Q: A proline flanked by threonine and another proline stands out in a loop of this target, a TetR family transcriptional regulator from Actinomycetes. What does a minibinder need at this site?

Target: MADRTPSRPAPAATAARGAGRPRDPAIDGAVLAATLDVLREQGYAGFALETVAARAGTTKATMRRRWSTRQRLIIAALATVLVTPPVPDSGCTRCDLTDALDILTDALVRKVPPGVLAPLVAECAGDAELNDHLIDTLLRPTRTAVAATVAASVARGDIRADADVDLIVDVLGSVVYQRGLFAHAPLTEDLAVRTVDLLLRGAATDFDRLVAISRAKSSHPHRHS

Starting binder: NRIAERAFEEQAEDFERYFEKIARRYERQIEEDGDPGAEERFERFTERFMEQLAIVYRLFLGN

Predicted starting complex, target first:
């Protein structure tokens, strides 16, 4: 014989359920930061969602509501270190493109966890929707920013009017990504300016003028040219 | 959250280094005769720079 259950609903139980809900943006930021830390410590193959959840003070279930796959979480985390300063439009084409490549190089060498990009790209290549997401999140924003500076340089007459802006942007970034991905050659401090010079010898209206402008804007006491 | 705060602070330090490097070039341009648009270009660059830093802040710490 079951005794009758009392009486009225438990308002405190309703309030307690609300108290268990995850926090909005502070939790998201903690998850992304923890993801980068775990990738640096454990590598791509050893990356465990449980470790990220523990460090961020949340659960795997909460994380999966925000990032449906581990690849989408890793992409979101990498995007945080690829938010960079705007590419300058200072009036010095050689300076501005060199700065853009220096910033990209610094991000790939120092801020992206080592050994993560290659396996991530490989996994995304087998899934067209995930690959589109990778490109749209990690590649396209930087390409768009550099393209704007290159287009301004064309309009100013520093780069030939018949130049293919998209191709120039791809050529500029390709050396840094190729060396970052394959690690077949070093990403040296002077790689950016050497790459820009190689490109501008073919694309500039007057390469020697662009070098002269750059050297005048960057003069140091011990520099001789 | 301390992890998120540290991550933001690390990015902010990077942004400060990038800004100092680029700003020195703009400042030389402003000081030199014959570059009348340099000050306005620096102001626009600084505004865009602060917008990007605000994006980083929102990613880790805020709404």
């Amino acid at each position: 014989m079951a005794d009758r259950t009392p009486s009225r609903p438990a308002p405190a139980a309703t309030a307690a359920r609300g108290a268990g809900r995850p926090r909005d943006p502070a939790i998201d930021g903690a998850v992304l930061a923890a993801t980068l830390d775990v990738l640096r410590e454990q590598g791509y193959a050893g990356f465990a969602l449980e470790t990220v959840a523990a460090r961020a003070g949340t659960t795997k279930a909460t994380m999966r509501r925000r990032w449906s796959t581990r690849q989408r979480l890793i992409i979101a985390a990498l995007a945080t270190v690829l938010v960079t300063p705007p590419v300058p439009d200072s009036g010095c084409t050689r300076c501005d493109l060199t700065d853009a490549l220096d910033i990209l190089t610094d991000a790939l060498v120092r801020k992206v966890p080592p050994g993560v990009l290659a396996p991530l790209v490989a996994e995304c290549a087998g899934d067209a929707e995930l690959n589109d997401h990778l490109i749209d999140t990690l590649l396209r924003p930087t390409r768009t920013a550099v393209a704007a500076t290159v287009a301004a340089s064309v309009a100013r007459g520093d780069i030939r009017a018949d130049a293919d802006v998209d191709l120039i942007v791809d050529v500029l970034g390709s050396v840094v990504y190729q060396r970052g991905l394959f690690a077949h050659a070093p990403l040296t401090e002077d790689l950016a300016v050497r790459t820009v010079d190689l490109l501008l010898r073919g694309a500039a209206t007057d390469f020697d003028r662009l070098v002269a402008i750059s050297r005048a804007k960057s003069s140091h006491p011990h520099r001789h040219s | 959250n301390r992890i998120a705060e540290r991550a933001f602070e690390e990015q902010a330090e990077d942004f400060e280094r990038y800004f100092e490097k680029i700003a020195r070039r703009y400042e030389r341009q402003i000081e030199e005769d014959g570059d009348p648009g340099a000050e306005e270009r620096f102001e626009r660059f600084t505004e865009r720079f602060m917008e990007q830093l605000a994006i980083v802040y929102r990613l880790f710490l805020g709404n």

A: The binder begins with two helices lying against that loop and nearby target helices. Every structure and outcome here is a computational prediction, judged at the interface rather than measured.

Q: Each trial alters the best binder so far, the parent sequence. What comes of alanine 7 to proline, in the first helix?

A: It scores below the parent sequence. Ala7 grazes target Ala33, whereas Pro7 rests against target Leu36, and binder Asn1 and Ile3 lose their packing. Proline lacks a backbone amide hydrogen, so it may distort the helix's start.

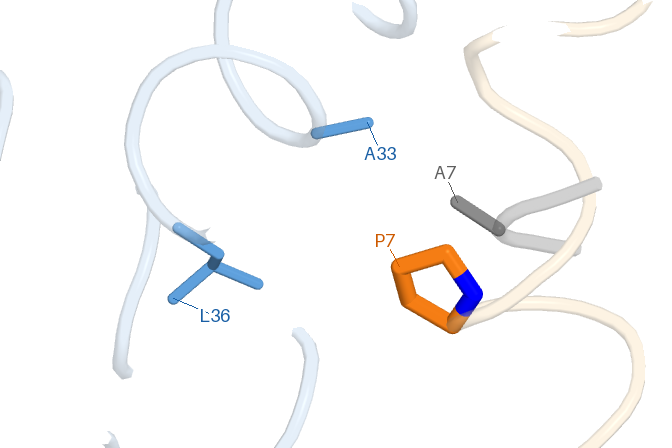
Alanine 7 (gray) to proline (orange), with target Ala33 and Leu36 in blue. These views use one predicted model apiece and draw its polar contacts as dashes; a bond that most other predictions lack is treated as absent in the text.

Q: And glutamine 29 to methionine, further along that helix?

A: This swap scores above the parent sequence and is carried forward. Gln29 hydrogen-bonds to the backbone of target Ser90; Met29 instead lies against Ser90 and Gly91, keeping the contact with target Lys217. A flexible, nonpolar side chain may fit this surface more snugly.

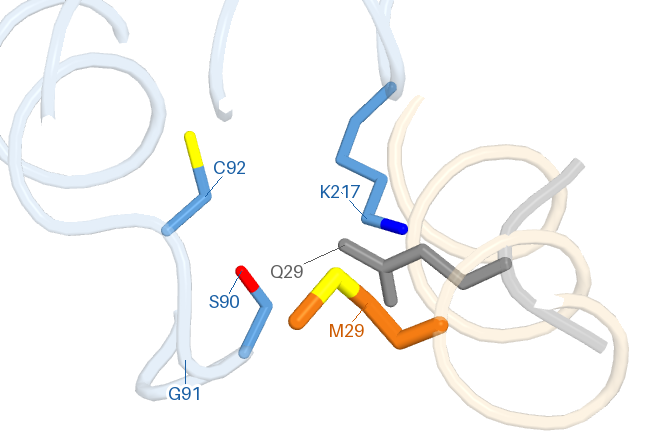
Glutamine 29 to methionine, beside target Ser90, Gly91 and Lys217.

Q: Glutamine 11 to lysine, also in the first helix?

A: It scores level, so glutamine stays. Gln11 hydrogen-bonds to the target backbone at Thr80, and lysine also reaches Val81 and Val83. Binder Asp14 loses its salt bridge to target Arg110, perhaps offsetting the gain.

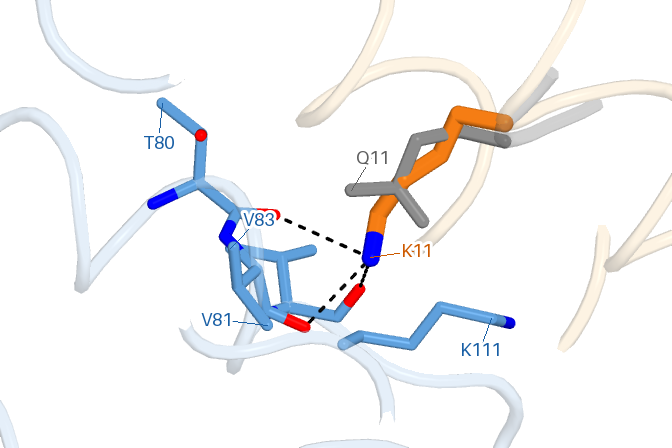
Glutamine 11 to lysine, with target Thr80, Val81 and Val83.

Q: What about alanine 4 to glutamine with phenylalanine 15 to leucine?

A: The pair scores below the parent sequence. Position 4 shifts from target Gly29 to Ala30, while Leu15 keeps target Pro85 but loses Thr84. Leucine may cover the loop less well than a ring, though neither swap is isolated.

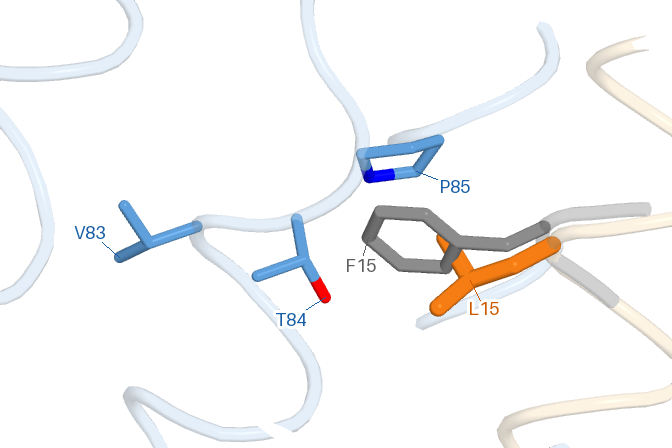
Phenylalanine 15 to leucine, near target Thr84 and Pro85.

Q: Tyrosine 26 to tryptophan, plus phenylalanine 45 to histidine in the second helix?

A: This trial scores about even, and neither is kept. Trp26 still lies against target Asp89 and Ser90, without tyrosine's hydrogen bond. His45 covers target Pro86 and Pro88 as phenylalanine does, suggesting that other rings can serve.

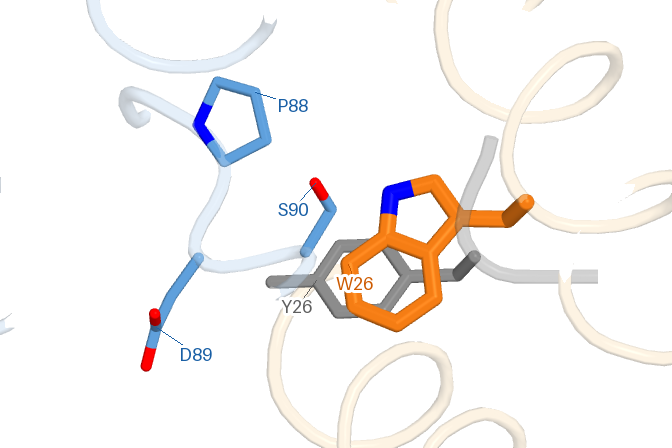
Tyrosine 26 to tryptophan, alongside target Asp89 and Ser90.

Q: How about phenylalanine 45 to leucine with glutamine 52 to glutamate?

A: Together they score below the parent sequence. Leu45 loses target Pro86 and only brushes Pro88. Glu52 keeps target Pro86 but loses glutamine's hydrogen bond to the Thr84 backbone, plausibly because glutamate cannot donate one. Either loss could be responsible.

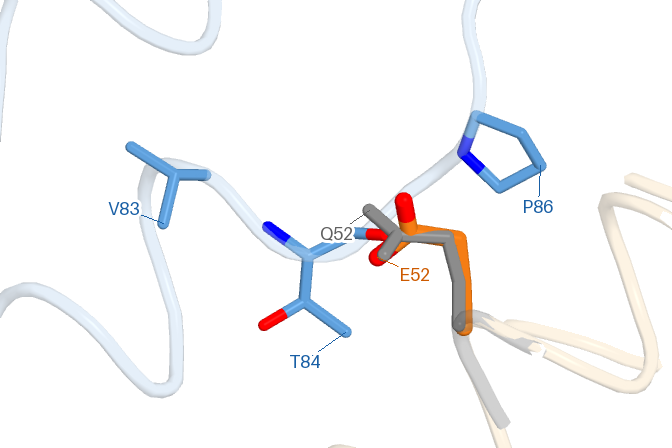
Glutamine 52 to glutamate, with target Thr84 and Pro86.

Q: Phenylalanine 49 to tyrosine, on the same helix?

A: It scores much the same, and phenylalanine remains. Phe49 meets target Pro85 and Pro86, tyrosine only Pro86. The hydroxyl seems tolerated but finds no hydrogen-bond partner on the target.

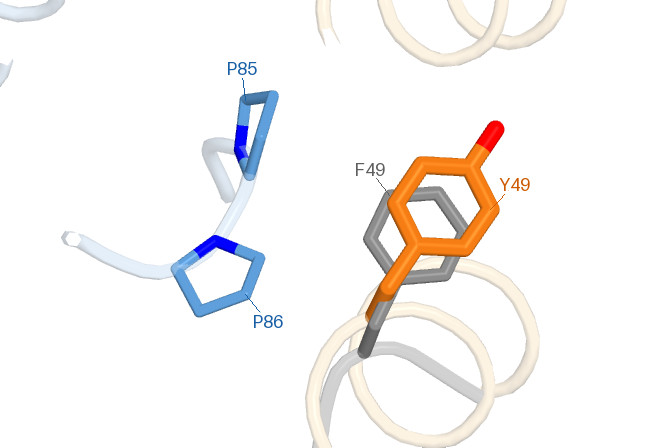
Phenylalanine 49 to tyrosine, beside target Pro85 and Pro86.

Q: Back in the first helix, tyrosine 18 to phenylalanine?

A: The swap scores on a par with the parent sequence, which stands. Both rings contact target Pro85 and Ile103. Phenylalanine trades a hydrogen bond to the target's Pro86 backbone for contact with Pro88, apparently an even exchange.

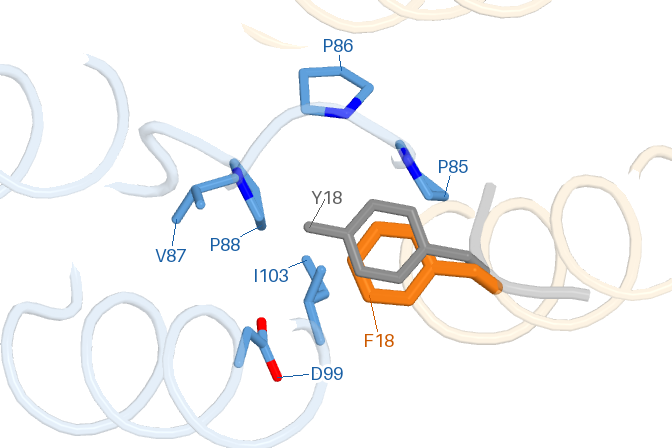
Tyrosine 18 to phenylalanine, among target Pro85, Pro86, Pro88 and Ile103.

Q: Arginine 28 to lysine?

A: That scores level and is not adopted. Both long, positive side chains lean on target Lys217, and the hydrogen bond to the target backbone simply moves from Lys217 to Ala216.

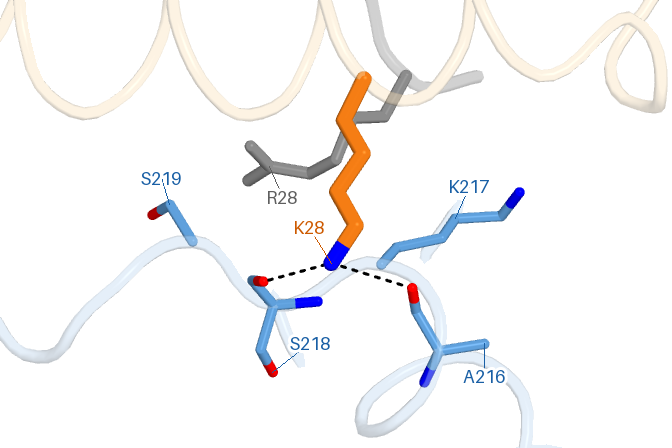
Arginine 28 to lysine, near target Ala216 and Lys217.

Q: And arginine 25 to isoleucine, a turn earlier?

A: Isoleucine scores below the parent sequence. Arg25 forms salt bridges with target Asp96 and Asp99 while resting against Ser90 and Cys95. Ile25 only skims the area, probably lacking both the reach and the charge for this acidic patch.

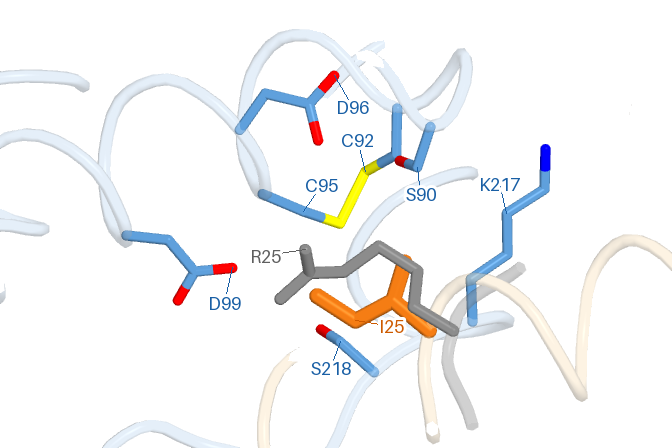
Arginine 25 to isoleucine, with target Ser90, Cys95, Asp96 and Asp99.

Q: Asparagine 1 to serine, at the binder's tip?

A: It scores about the same, so asparagine stays. Contact with target Ala30 becomes marginal and nothing else changes, suggesting that this packing matters little.

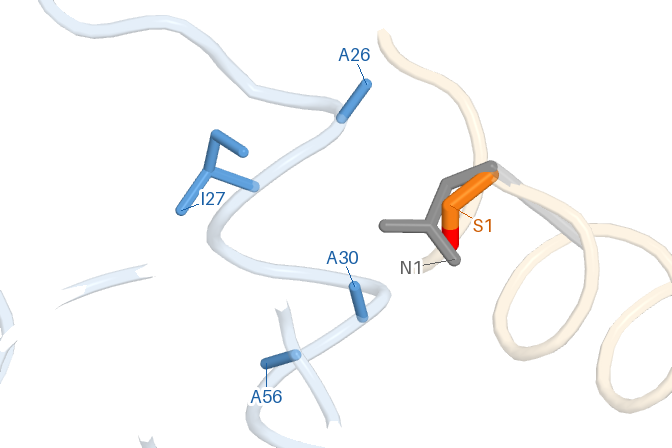
Asparagine 1 to serine, beside target Ala30.

Q: What happens with alanine 4 to isoleucine and arginine 6 to glycine?

A: They score far below the parent sequence. Ile4 extends alanine's contact with target Gly29 to Ala26 and Ala30, but Gly6 forfeits the salt bridge to target Asp37, and binder Val56 and Phe60 lose some packing. Glycine may loosen the helix, or isoleucine may crowd its neighbours; the trial cannot separate them.

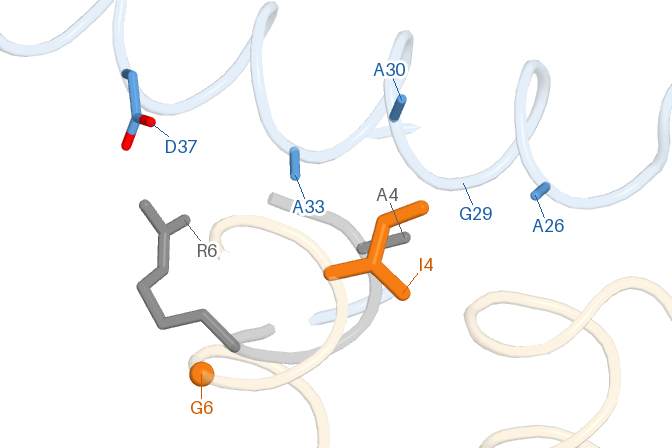
Alanine 4 to isoleucine and arginine 6 to glycine, with target Gly29, Ala30 and Asp37.

Q: Tyrosine 18 to phenylalanine together with tyrosine 26 to phenylalanine?

A: This combination scores above the parent sequence, so both join Met29. Each position loses its hydrogen bond to the target backbone. Phe18 adds target Pro88 and Asp99 to Pro85 and Ile103, while Phe26 keeps target Ser90 but loses Asp89. Since Phe18 alone scores level, the gain presumably comes from Phe26 or the pairing. The contacts do not clearly explain it.

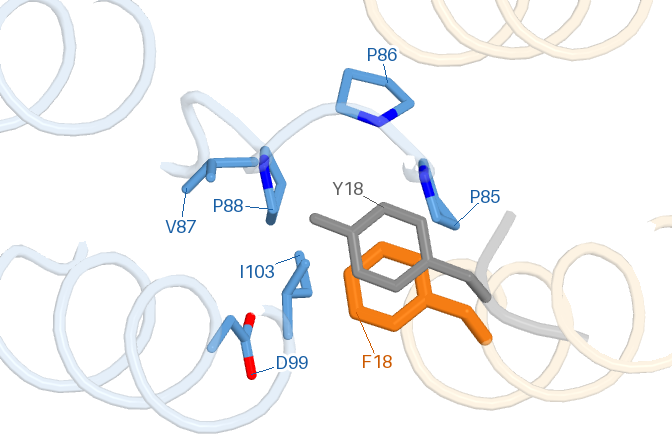
Tyrosine 18 to phenylalanine, with target Pro85, Pro88, Asp99 and Ile103.

Q: From there, glutamine 11 to lysine with aspartate 33 to glutamate?

A: They score even with the new parent sequence, and neither is kept. Lys11 again adds hydrogen bonds to the target backbone while binder Asp14 loses target Arg110. Either acid at position 33 only grazes target Lys217.

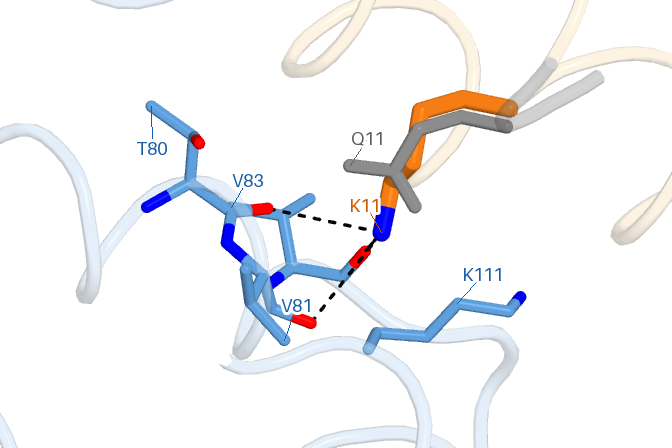
Glutamine 11 to lysine, near target Thr80, Val81, Val83 and Lys111.

Q: Arginine 28 to lysine with glutamate 32 to aspartate?

A: These also score level, leaving the parent sequence unchanged. Both swaps preserve charge at the interface's fringe: position 28 now only brushes the target around Lys217, and position 32 makes no lasting contact either way.

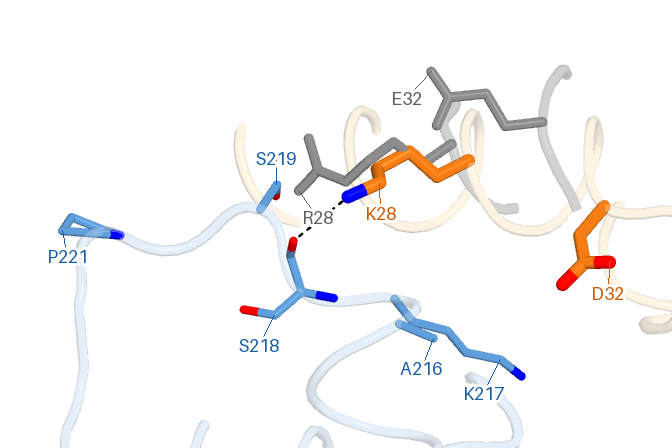
Arginine 28 to lysine and glutamate 32 to aspartate, with target Ala216, Lys217 and Ser218.

Q: Phenylalanine 49 to arginine and phenylalanine 60 to glutamine, in the second helix?

A: This trial scores far below the parent sequence. Phe49 ordinarily covers target Pro85 and Pro86, and Phe60 sits against target Ala33 and Thr80. The variant cannot be placed reliably, so its contacts are unknown. Polar side chains probably suit these largely nonpolar surfaces poorly, though neither swap can be singled out.

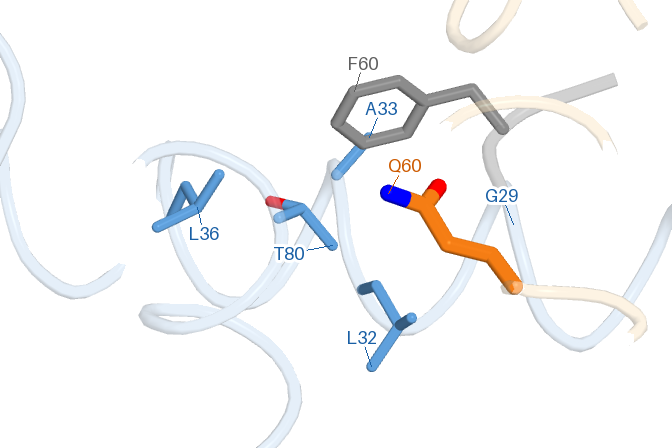
Phenylalanine 60 to glutamine, overlaid on the parent sequence's pose, near target Ala33 and Thr80.

Q: Which design comes out best overall?

A: The one carrying Phe18, Phe26 and Met29. It scores above the start, and its interface is predicted with confidence.

Final binder: NRIAERAFEEQAEDFERFFEKIARRFERMIEEDGDPGAEERFERFTERFMEQLAIVYRLFLGN

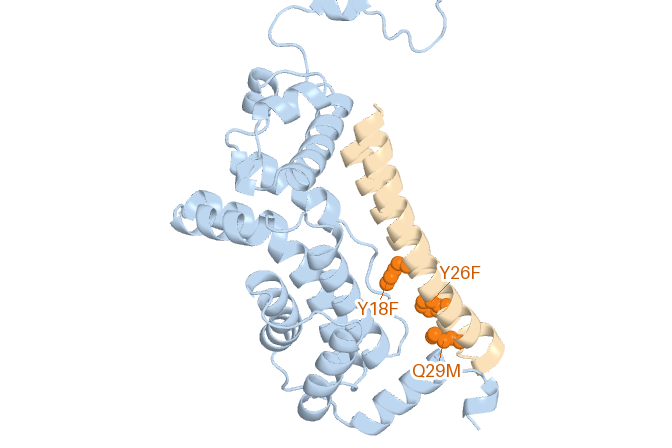
The final complex, with the target pale blue, the binder pale orange and side chains that differ from the start as orange spheres.

Q: So what does this target want from a binder?

A: The predictions favor rings and nonpolar side chains along the target loop from Thr84 to Ser90: binder Phe15, Phe18, Phe45 and Phe49 over the prolines, with Phe26 and Met29 against Ser90. Binder Phe60 extends that cover to target Ala33 and Thr80.

Around this core, they favor keeping binder Arg25 opposite target Asp99, binder Arg6 opposite target Asp37, and a hydrogen-bond donor at binder position 52. Conservative swaps at the fringe, or extra hydrogen bonds from position 11, bring no predicted gain.

They disfavor proline at binder position 7 and a short, uncharged residue at 25. Paired swaps also caution, less directly, against glycine at 6, leucine at 15 or 45, and exchanging the rings at 49 and 60 for flexible polar side chains.